# Mutating a minibinder against an Oceanithermus beta-barrel protein

The starting design is an 85-residue minibinder that lays two helices against an outer membrane protein beta-barrel domain-containing protein from Oceanithermus. All structures and binding outcomes here come from building and evaluating computer models, not from measurement.

Target sequence: MRKVLAVAALMMVLSFASAKSYMGVFSGYPEAIGVQYTMDSGMRFSIGLPVFGGFGVAGSADMIMGSGPLGVEGFDLNYYYGAGVSAFFVNYTFYGSAFGVNGHGLLGVEWMIPDTNFGVFSEAQIGAEYDSYFAFGPFFGGRFGVNFR

Starting binder sequence: SIIIIILRIPFSLMFAFKYFQVYIRYNFRIGQIKFKKDDDDDDDEEEEEEEKKAEKFALQQMKQIKIDYILYINALSLLELIIDQ

This is the structural model for those sequences.
Amino acid sequence: MRKVLAVAALMMVLSFASAKSYMGVFSGYPEAIGVQYTMDSGMRFSIGLPVFGGFGVAGSADMIMGSGPLGVEGFDLNYYYGAGVSAFFVNYTFYGSAFGVNGHGLLGVEWMIPDTNFGVFSEAQIGAEYDSYFAFGPFFGGRFGVNFR
Amino acid sequence: SIIIIILRIPFSLMFAFKYFQVYIRYNFRIGQIKFKKDDDDDDDEEEEEEEKKAEKFALQQMKQIKIDYILYINALSLLELIIDQ
């Protein structure tokens, strides 16, 4: 079992090394600040902090299902859309612990800055969330940041 | 500095959005509690307890968002002082 897990982990690392991928940093909700890693396959993984003045972790796994140019003359603007899941865990100093999970769709825009490897993006997410505060309900999220291609 | 202004606007909108999200989730939860088809008076005590719990969580979340915003604003102010030096 452990040898199989070790081989699987090594193969995942080698897949990262062989795929054309890029990193990004962002701020938003449920990740107040985070980093994202997008693979050529369209899979995107994110990890970050759900709060600044507390203790916690948040993460996401998304699939970018399509993209295309917006067709604005003189600007390299692209739209993209997809779906994914996110989860968070938070320990508030005075209010105990909380967790949540959500499934969402996403829609975003990225502007590729001329003569650079940077893309500035903004993304909206909508879906449903279960959390320990309010049980089941609607989810609205998003992120804004920079990708380093 | 223009960099500080660029960072300040999106993050301020993000905090306003988080506040709005808590408000929406709270009201949705209250609606769920009150949507029960049970018209029994004994359920009023159970319903009130669930409403108080939801209210407590919403207030806790709103307080945390305010704390996070204050920390963010102070961090930007410190960064601005460092850049100006």

Helix 1 crosses the target's strands, meeting Ser27 to Tyr29 and much of the stretch from Phe134 to Phe144. Helix 2 lies against target Val51 to Gly53 and the rings of Tyr92, Tyr95, Tyr133 and Phe134. This surface mixes aromatic side chains with glycines, which leave backbone accessible. Each design below is made from the best one so far, called the reference, and compared with it.

## Design 1: M14L, F57N

Binder Met14, in helix 1, rests on target Ser27 and Gly28, and binder Phe57, in helix 2, on target Tyr133 and Phe134. Under M14L and F57N, predicted binding is better, and this becomes the reference.

Leu14 meets target Gly28 and Phe144. Asn57 keeps both aromatic neighbours and adds a hydrogen bond to the Tyr133 backbone, which may help offset binder Gln61 losing its hold on target Tyr92.

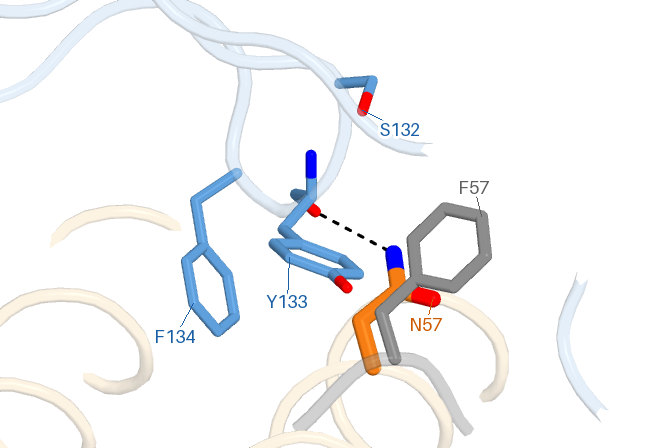
F57N beside target Tyr133 and Phe134, with the old side chain gray, the new one orange and target residues blue. Here and below, any dashes link polar atoms that lie close in one sampled model; a bond that most other predictions lack is treated as absent in the text.

## Design 2: R25S, Q61L

Binder Arg25 forms salt bridges with target Glu129 and Asp131 and hydrogen bonds to nearby backbone, while binder Gln61 touches target Tyr133. The R25S, Q61L form is predicted to perform worse than the reference and is dropped.

Ser25 retains only target Phe134, and Leu61 lies against Tyr133 and Phe134. Losing arginine's polar network could be costly, but the leucine may equally be responsible.

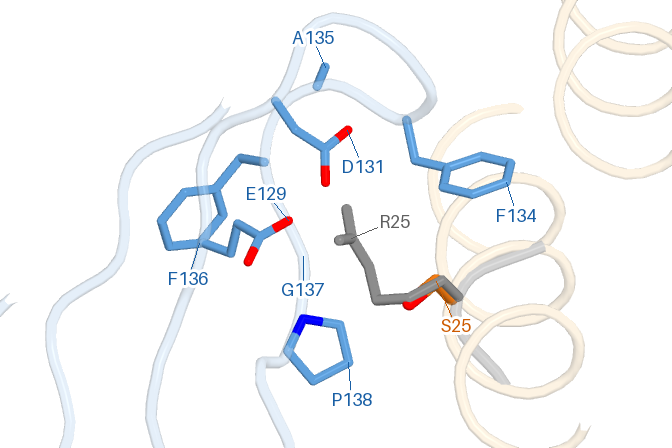
R25S near target Glu129, Asp131 and Phe134 to Pro138.

## Design 3: N57I, Q64F

Binder Asn57 and Gln64 hydrogen-bond to the target backbone at Tyr133 and Gly53, respectively. Variant N57I, Q64F is predicted to be strongly affinity-lowering and is discarded.

No reliable bound arrangement emerges. Neither new side chain can hydrogen-bond, so helix 2 may lose anchoring.

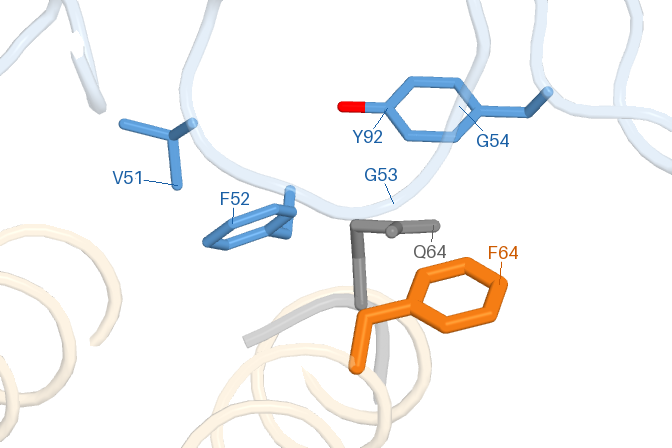
Q64F near target Val51 to Gly54 and Tyr92.

## Design 4: A58E, D68E

Binder Ala58 touches target Phe134. Binder Asp68 sits against the target's Val51 loop, bonding to the backbone of Phe52 and Gly53. Under A58E and D68E, the interface is expected to weaken, so the reference stands.

The binder's placement is uncertain. Glutamate is longer than either original residue and might crowd these close approaches.

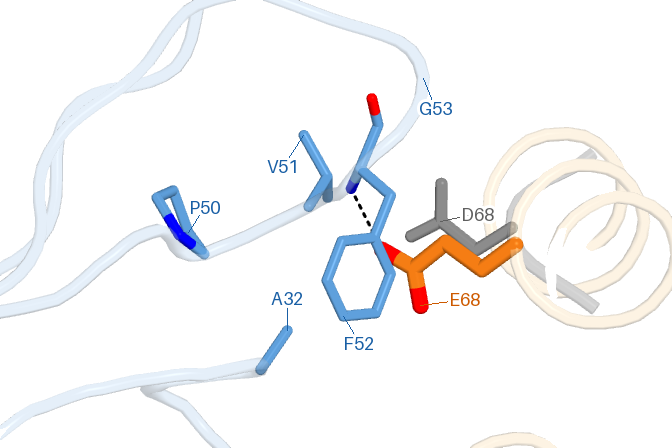
D68E beside target Pro50 to Gly53.

## Design 5: F28R, Q32P, Q60A

Binder Phe28 covers target Gly137 and Pro138, Gln32 bonds to the target's Phe136 backbone, and Gln60 touches target Tyr95. With F28R, Q32P and Q60A, predicted binding deteriorates sharply, and none is kept.

The model offers no dependable contacts. Proline tends to disrupt helices, and arginine puts charge on a nonpolar patch, so either could contribute.

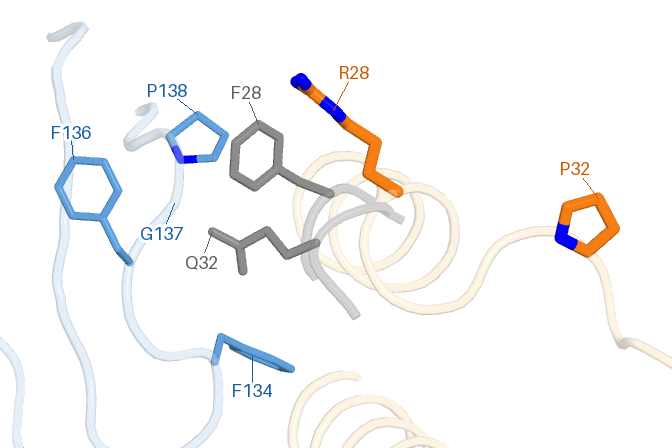
F28R and Q32P near target Phe136, Gly137 and Pro138.

## Design 6: F11V, D68Q

Binder Phe11 leans on target Ser27 and Phe144, while Asp68 holds the target's Phe52 loop. The modelled interface for F11V and D68Q is likely worse than that of the reference, which stays.

The complex cannot be placed with confidence. Valine may fall short of the surface phenylalanine reaches, and glutamine again lengthens position 68.

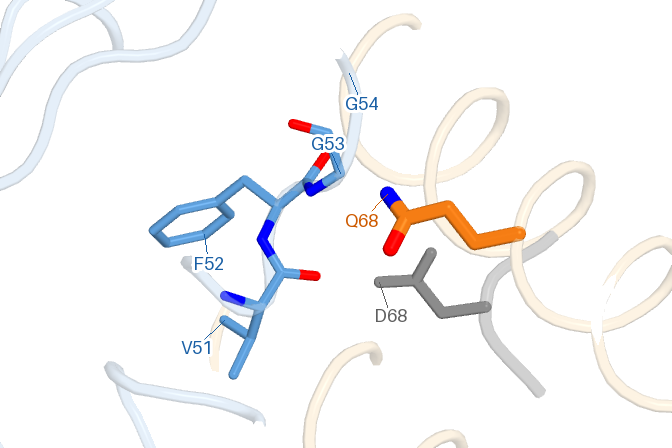
D68Q beside target Val51 to Gly54.

## Design 7: F17H, Q61V, Q64Y

Binder Phe17 lies on target Phe140 and Gly141, Gln61 on target Tyr133, and Gln64 among target Val51, Gly53 and Tyr92. Under F17H, Q61V and Q64Y, computed binding is better, and all three carry forward.

His17 contacts target Tyr29 and Phe140 and bonds to the latter's backbone. Val61 keeps target Tyr133, and Tyr64 keeps target Tyr92. A ring that also hydrogen-bonds plausibly suits position 17, though its contribution is not isolated.

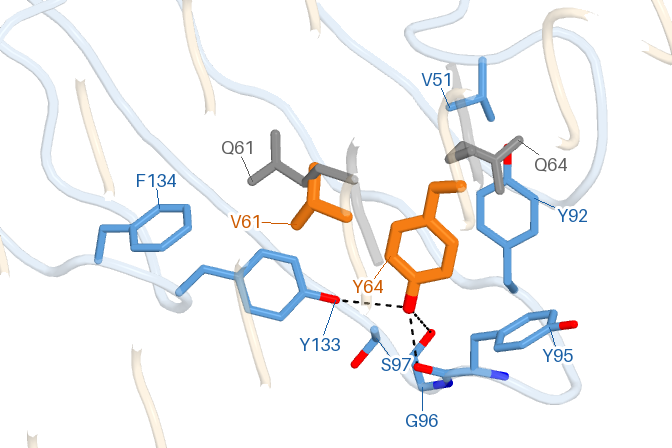
Q64Y and Q61V near target Val51, Tyr92, Tyr95 and Tyr133.

## Design 8: H17Y, R29E

Binder His17 bonds to the target's Phe140 backbone, and binder Arg29 rests on target Phe134 and Ala135. The H17Y, R29E form is predicted to perform far worse than the reference and is set aside.

Without a trustworthy structure, the cause is conjecture: tyrosine may be unable to reproduce histidine's bond, or glutamate may be repelled by target Glu129 and Asp131.

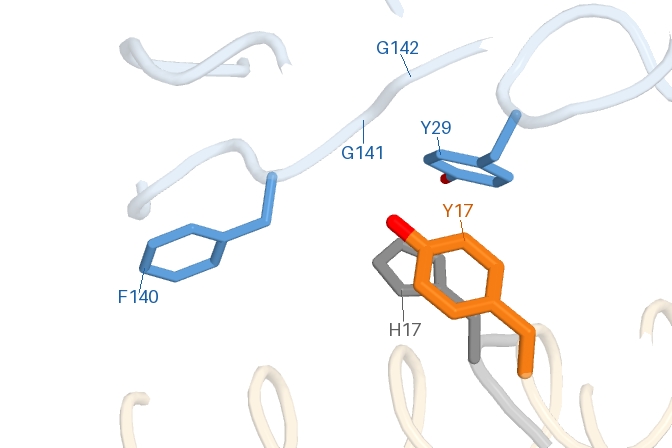
H17Y near target Tyr29, Phe140 and Gly141.

## Design 9: Q21A, F28Y, V61T

Binder Gln21 bonds to the target backbone at Pro138 and Phe140. Binder Phe28 covers target Phe136 to Pro138, and Val61 touches target Tyr133. Variant Q21A, F28Y, V61T is computed to lower affinity greatly and is not retained.

No convincing complex results. Alanine cannot make glutamine's bonds, and the new hydroxyl groups may be awkward to bury.

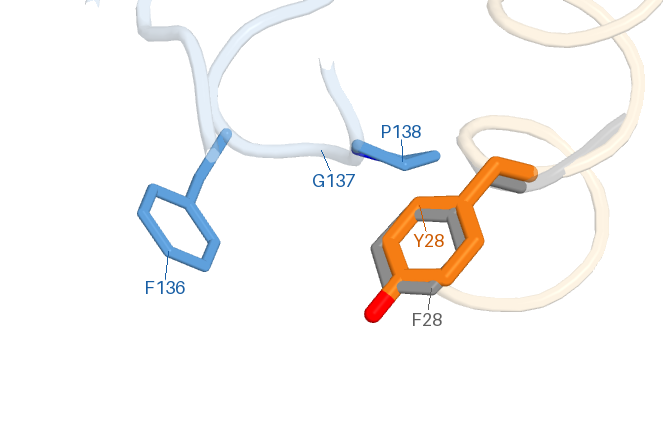
F28Y beside target Phe136, Gly137 and Pro138.

## Design 10: F20A, Q21V, D68W

Binder Phe20 only grazes target Phe140, whereas Gln21 and Asp68 both bond to target backbone. Under F20A, Q21V and D68W, the interface is expected to become much weaker, leaving the reference in place.

The binding geometry is unresolved. Position 21 again loses its amide, and tryptophan may be too bulky for the target's Phe52 loop.

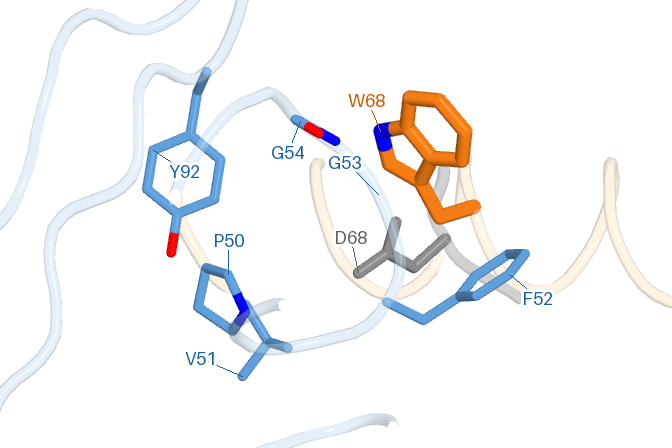
D68W near target Pro50 to Gly54 and Tyr92.

## Design 11: I24V, Y64Q

Binder Ile24 brushes target Pro138 and Phe140, and Tyr64 lies against target Tyr92. With I24V and Y64Q, predicted binding is about unchanged, so the reference is retained.

Val24 touches target Phe140. Gln64 keeps target Tyr92 and recovers Val51 and the Gly53 backbone bond, perhaps compensating for the missing ring.

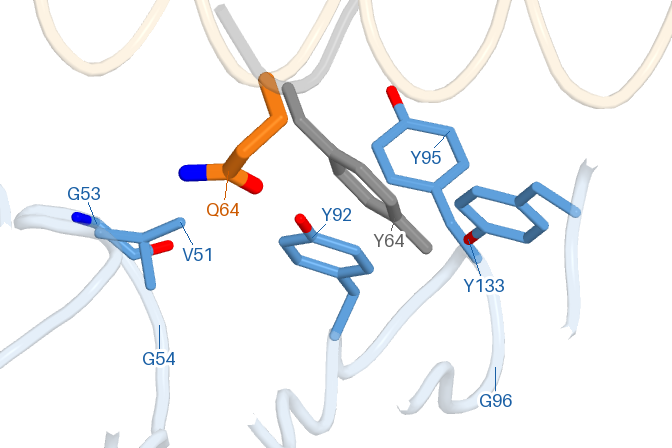
Y64Q near target Val51, Gly53 and Tyr92.

## Design 12: I9A, Q60M

Binder Ile9 has no consistent target partner, and Gln60 only skims target Tyr95 and Tyr133. The modelled interface for I9A and Q60M is likely better than that of the reference, and both are adopted.

Ala9 remains uninvolved, while Met60 settles on target Tyr95, which binder Lys56 and Asn57 now also engage. Binder Arg25 regains a salt bridge to target Glu129. Methionine's flexible, nonpolar chain suits an aromatic face and is the likelier contributor, although alanine could help stabilize helix 1.

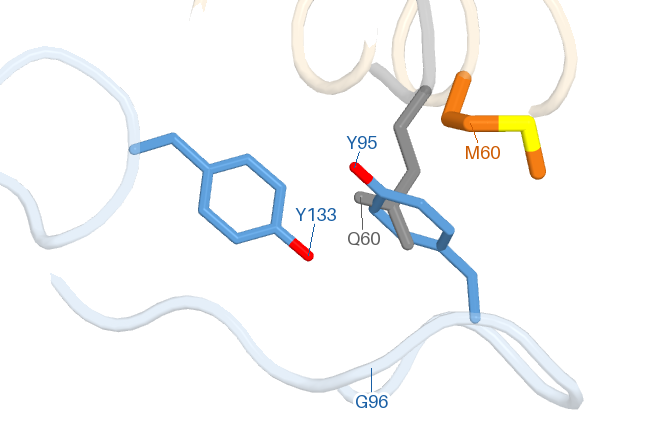
Q60M near target Tyr95, Gly96 and Tyr133.

## Design 13: R25F, Y64F

Binder Arg25 pairs with target Glu129 and Asp131. Binder Tyr64 touches target Tyr92 and now bonds to the Thr93 backbone. Under R25F and Y64F, predicted binding is far worse, and both are rejected.

The model finds no reliable fit. A rigid ring may sit poorly beside the acidic pair, and position 64 loses its hydrogen-bonding group, as in design 3.

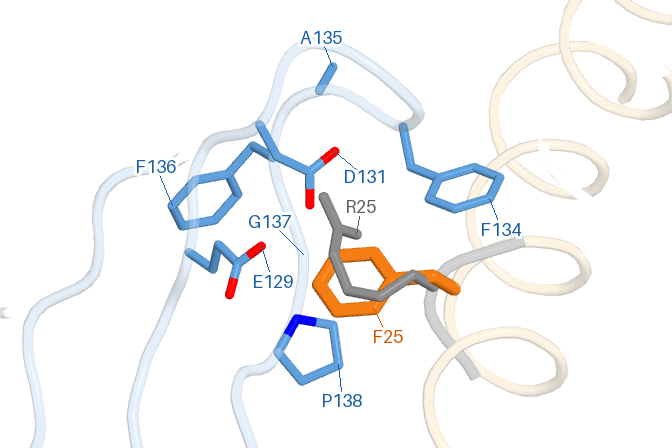
R25F near target Glu129, Asp131 and Phe134.

## Design 14: P10H, D68S

Binder Pro10 touches target Phe144, and Asp68 bonds to the target backbone at Phe52 and Gly53. The P10H, D68S form is predicted to outperform the reference and replaces it.

His10 hydrogen-bonds to target Ser27, while Ser68 makes only glancing contact with the loop. The new bond and the removal of a helical proline may explain the gain. Aspartate's charge appears dispensable, suggesting that size matters more at position 68.

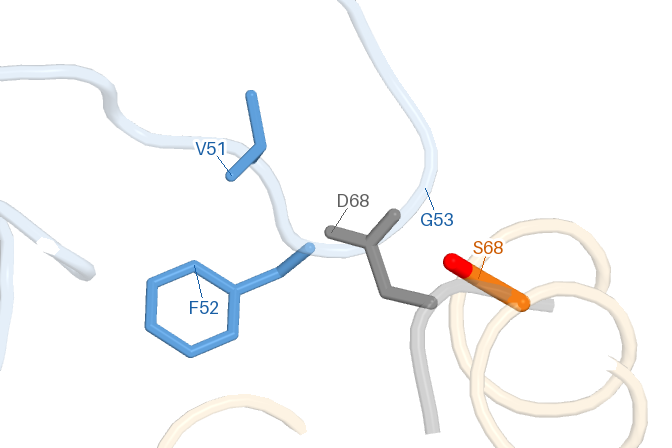
D68S beside target Val51, Phe52 and Gly53.

## Design 15: L14V, Y26M, M60I

Binder Leu14 contacts target Gly28 and Phe52, Tyr26 lightly meets target Phe134, and Met60 rests on target Tyr95. Variant L14V, Y26M, M60I is predicted to be strongly affinity-lowering and is dropped.

Val14 keeps only target Gly28, Met26 meets target Phe134, and Ile60 reaches target Tyr92 and Tyr95. Binder Arg25 loses its bridge to target Glu129. These shifts hardly explain so large a drop, though two beta-branched residues might destabilize the helices.

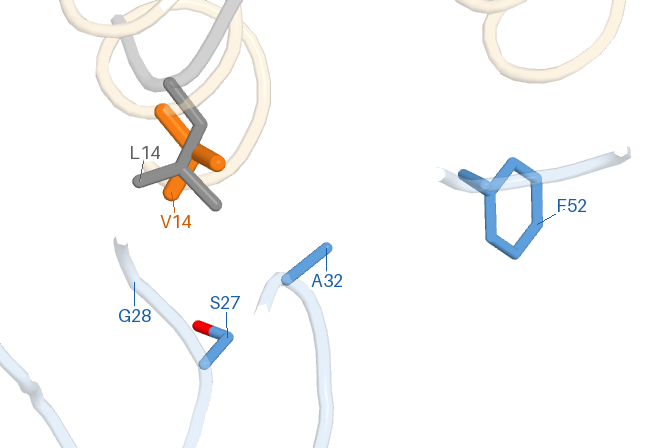
L14V near target Ser27, Gly28, Ala32 and Phe52.

## Design 16: I3F, Y64Q

Binder Ile3 makes no lasting target contact, while Tyr64 touches target Gly53 and Tyr92 and bonds to the Thr93 backbone. Under I3F and Y64Q, the interface is expected to weaken, so neither is kept.

Phe3 finds no steady partner, Gln64 lacks the Thr93 bond, and binder Asn57 loses its backbone bond to target Tyr95. Tyrosine may matter more here than in design 11, where it has no Thr93 bond to give up, but Phe3 could also be responsible.

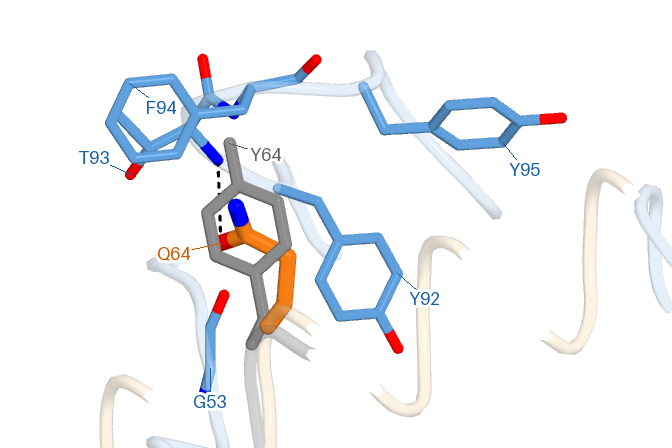
Y64Q near target Gly53, Tyr92, Thr93 and Tyr95.

## Design 17: H10R, L14V, A58G

Binder His10 bonds to target Ser27, Leu14 touches target Gly28 and Phe52, and Ala58 meets target Phe134. With H10R, L14V and A58G, computed binding stays about level, and the reference remains.

Arg10 bonds to both the side chain and backbone of target Ser27 and reaches Phe144. Val14 shifts to target Ser27 and Ala32, and Gly58 scarcely reaches target Phe134. Gains and losses may cancel, and Val14 appears tolerable in this setting.

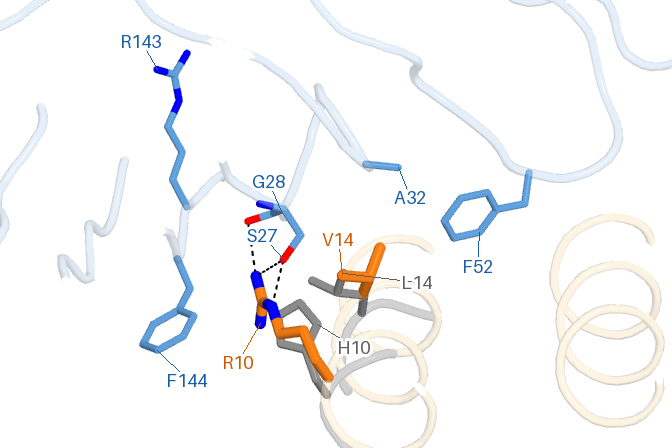
H10R and L14V near target Ser27, Gly28, Ala32 and Phe144.

## Design 18: K18A, R25S, D41G

Binder Lys18 lies on target Tyr29 and Phe52, and Arg25 bridges to target Glu129 and Asp131. Asp41, in a binder loop, has no regular target contact. The modelled interface for K18A, R25S and D41G is likely better than that of the reference, and all three carry forward.

Ala18 meets target Tyr29 and Val51, Ser25 keeps only target Phe134, and binder Phe11 and Leu14 gain contacts. Smaller side chains may let helix 1 settle closer. No single mutation can be credited, but the salt bridges appear unnecessary here.

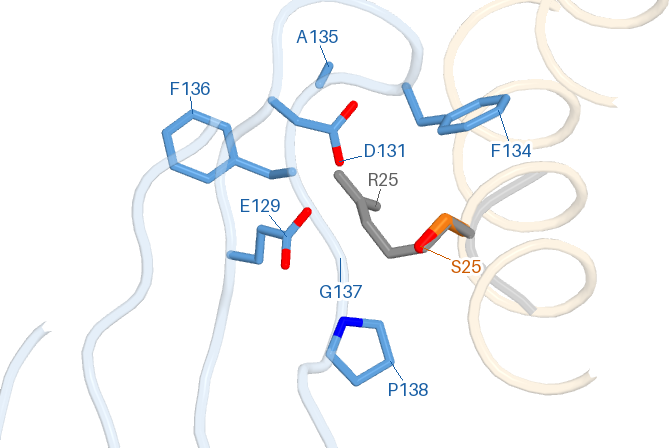
R25S near target Glu129, Asp131 and Phe134 to Pro138.

## Design 19: Y26A, V61L

Binder Tyr26 touches target Phe134, and Val61 sits against target Tyr92 and Tyr133. Under Y26A and V61L, predicted binding is worse, and the reference holds.

Ala26 still meets target Phe134, while Leu61 exchanges target Tyr92 for Phe134. Binder Asn57 loses its backbone bond to target Tyr95. Leu61 also appears in design 2, so it may nudge helix 2 unfavorably, though it is never tested alone.

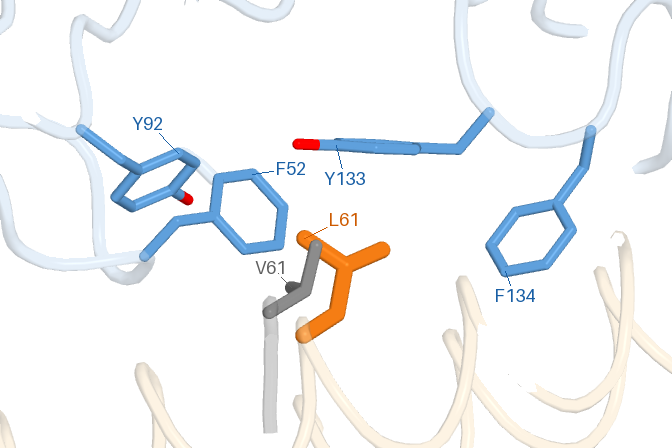
V61L near target Tyr92, Tyr133 and Phe134.

## The resulting binder

Design 18 is the best overall, with a confidently modelled interface and far better predicted binding than the start. It carries I9A, P10H, M14L, F17H, K18A, R25S, D41G, F57N, Q60M, Q61V, Q64Y and D68S.

Final binder sequence: SIIIIILRAHFSLLFAHAYFQVYISYNFRIGQIKFKKDDDGDDDEEEEEEEKKAEKNALMVMKYIKISYILYINALSLLELIIDQ

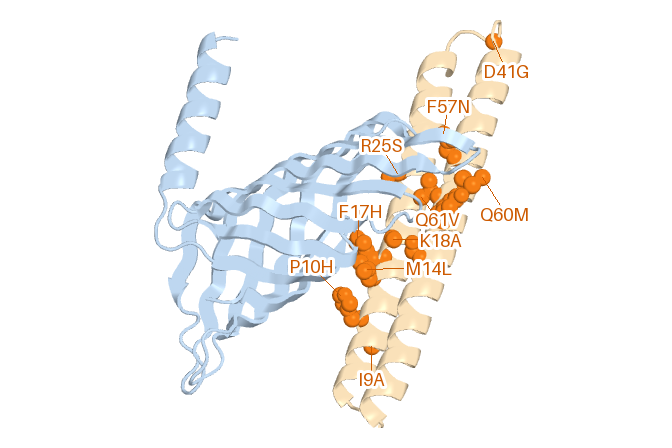
The final complex, with the target pale blue, the binder pale orange and side chains that differ from the start as orange spheres.

## What this target wants

The predictions favor nonpolar packing interspersed with hydrogen bonds, often to target backbone. Because the mutations come in groups, each positional preference is an inference.

On helix 1, they favor histidine or perhaps arginine at 10 for target Ser27, and His17, Gln21 and Gln32 for the target backbone from Phe136 to Phe140. Binder Phe11, Leu14 and Phe28 supply the packing. Small residues at 18 and 25 do well together, even at the cost of salt bridges.

On helix 2, they favor Asn57, Met60, Val61 and Tyr64 against the target's Tyr92, Tyr95 and Tyr133, with small side chains at 58 and 68.

The predictions discourage anything longer than aspartate at binder position 68, phenylalanine at 25 or 64, leucine at 61, and replacing Gln21 with a nonpolar residue or Phe28 with a more polar one. Even on this aromatic surface, designs that trade a backbone hydrogen bond for purely hydrophobic bulk are repeatedly predicted to bind less well.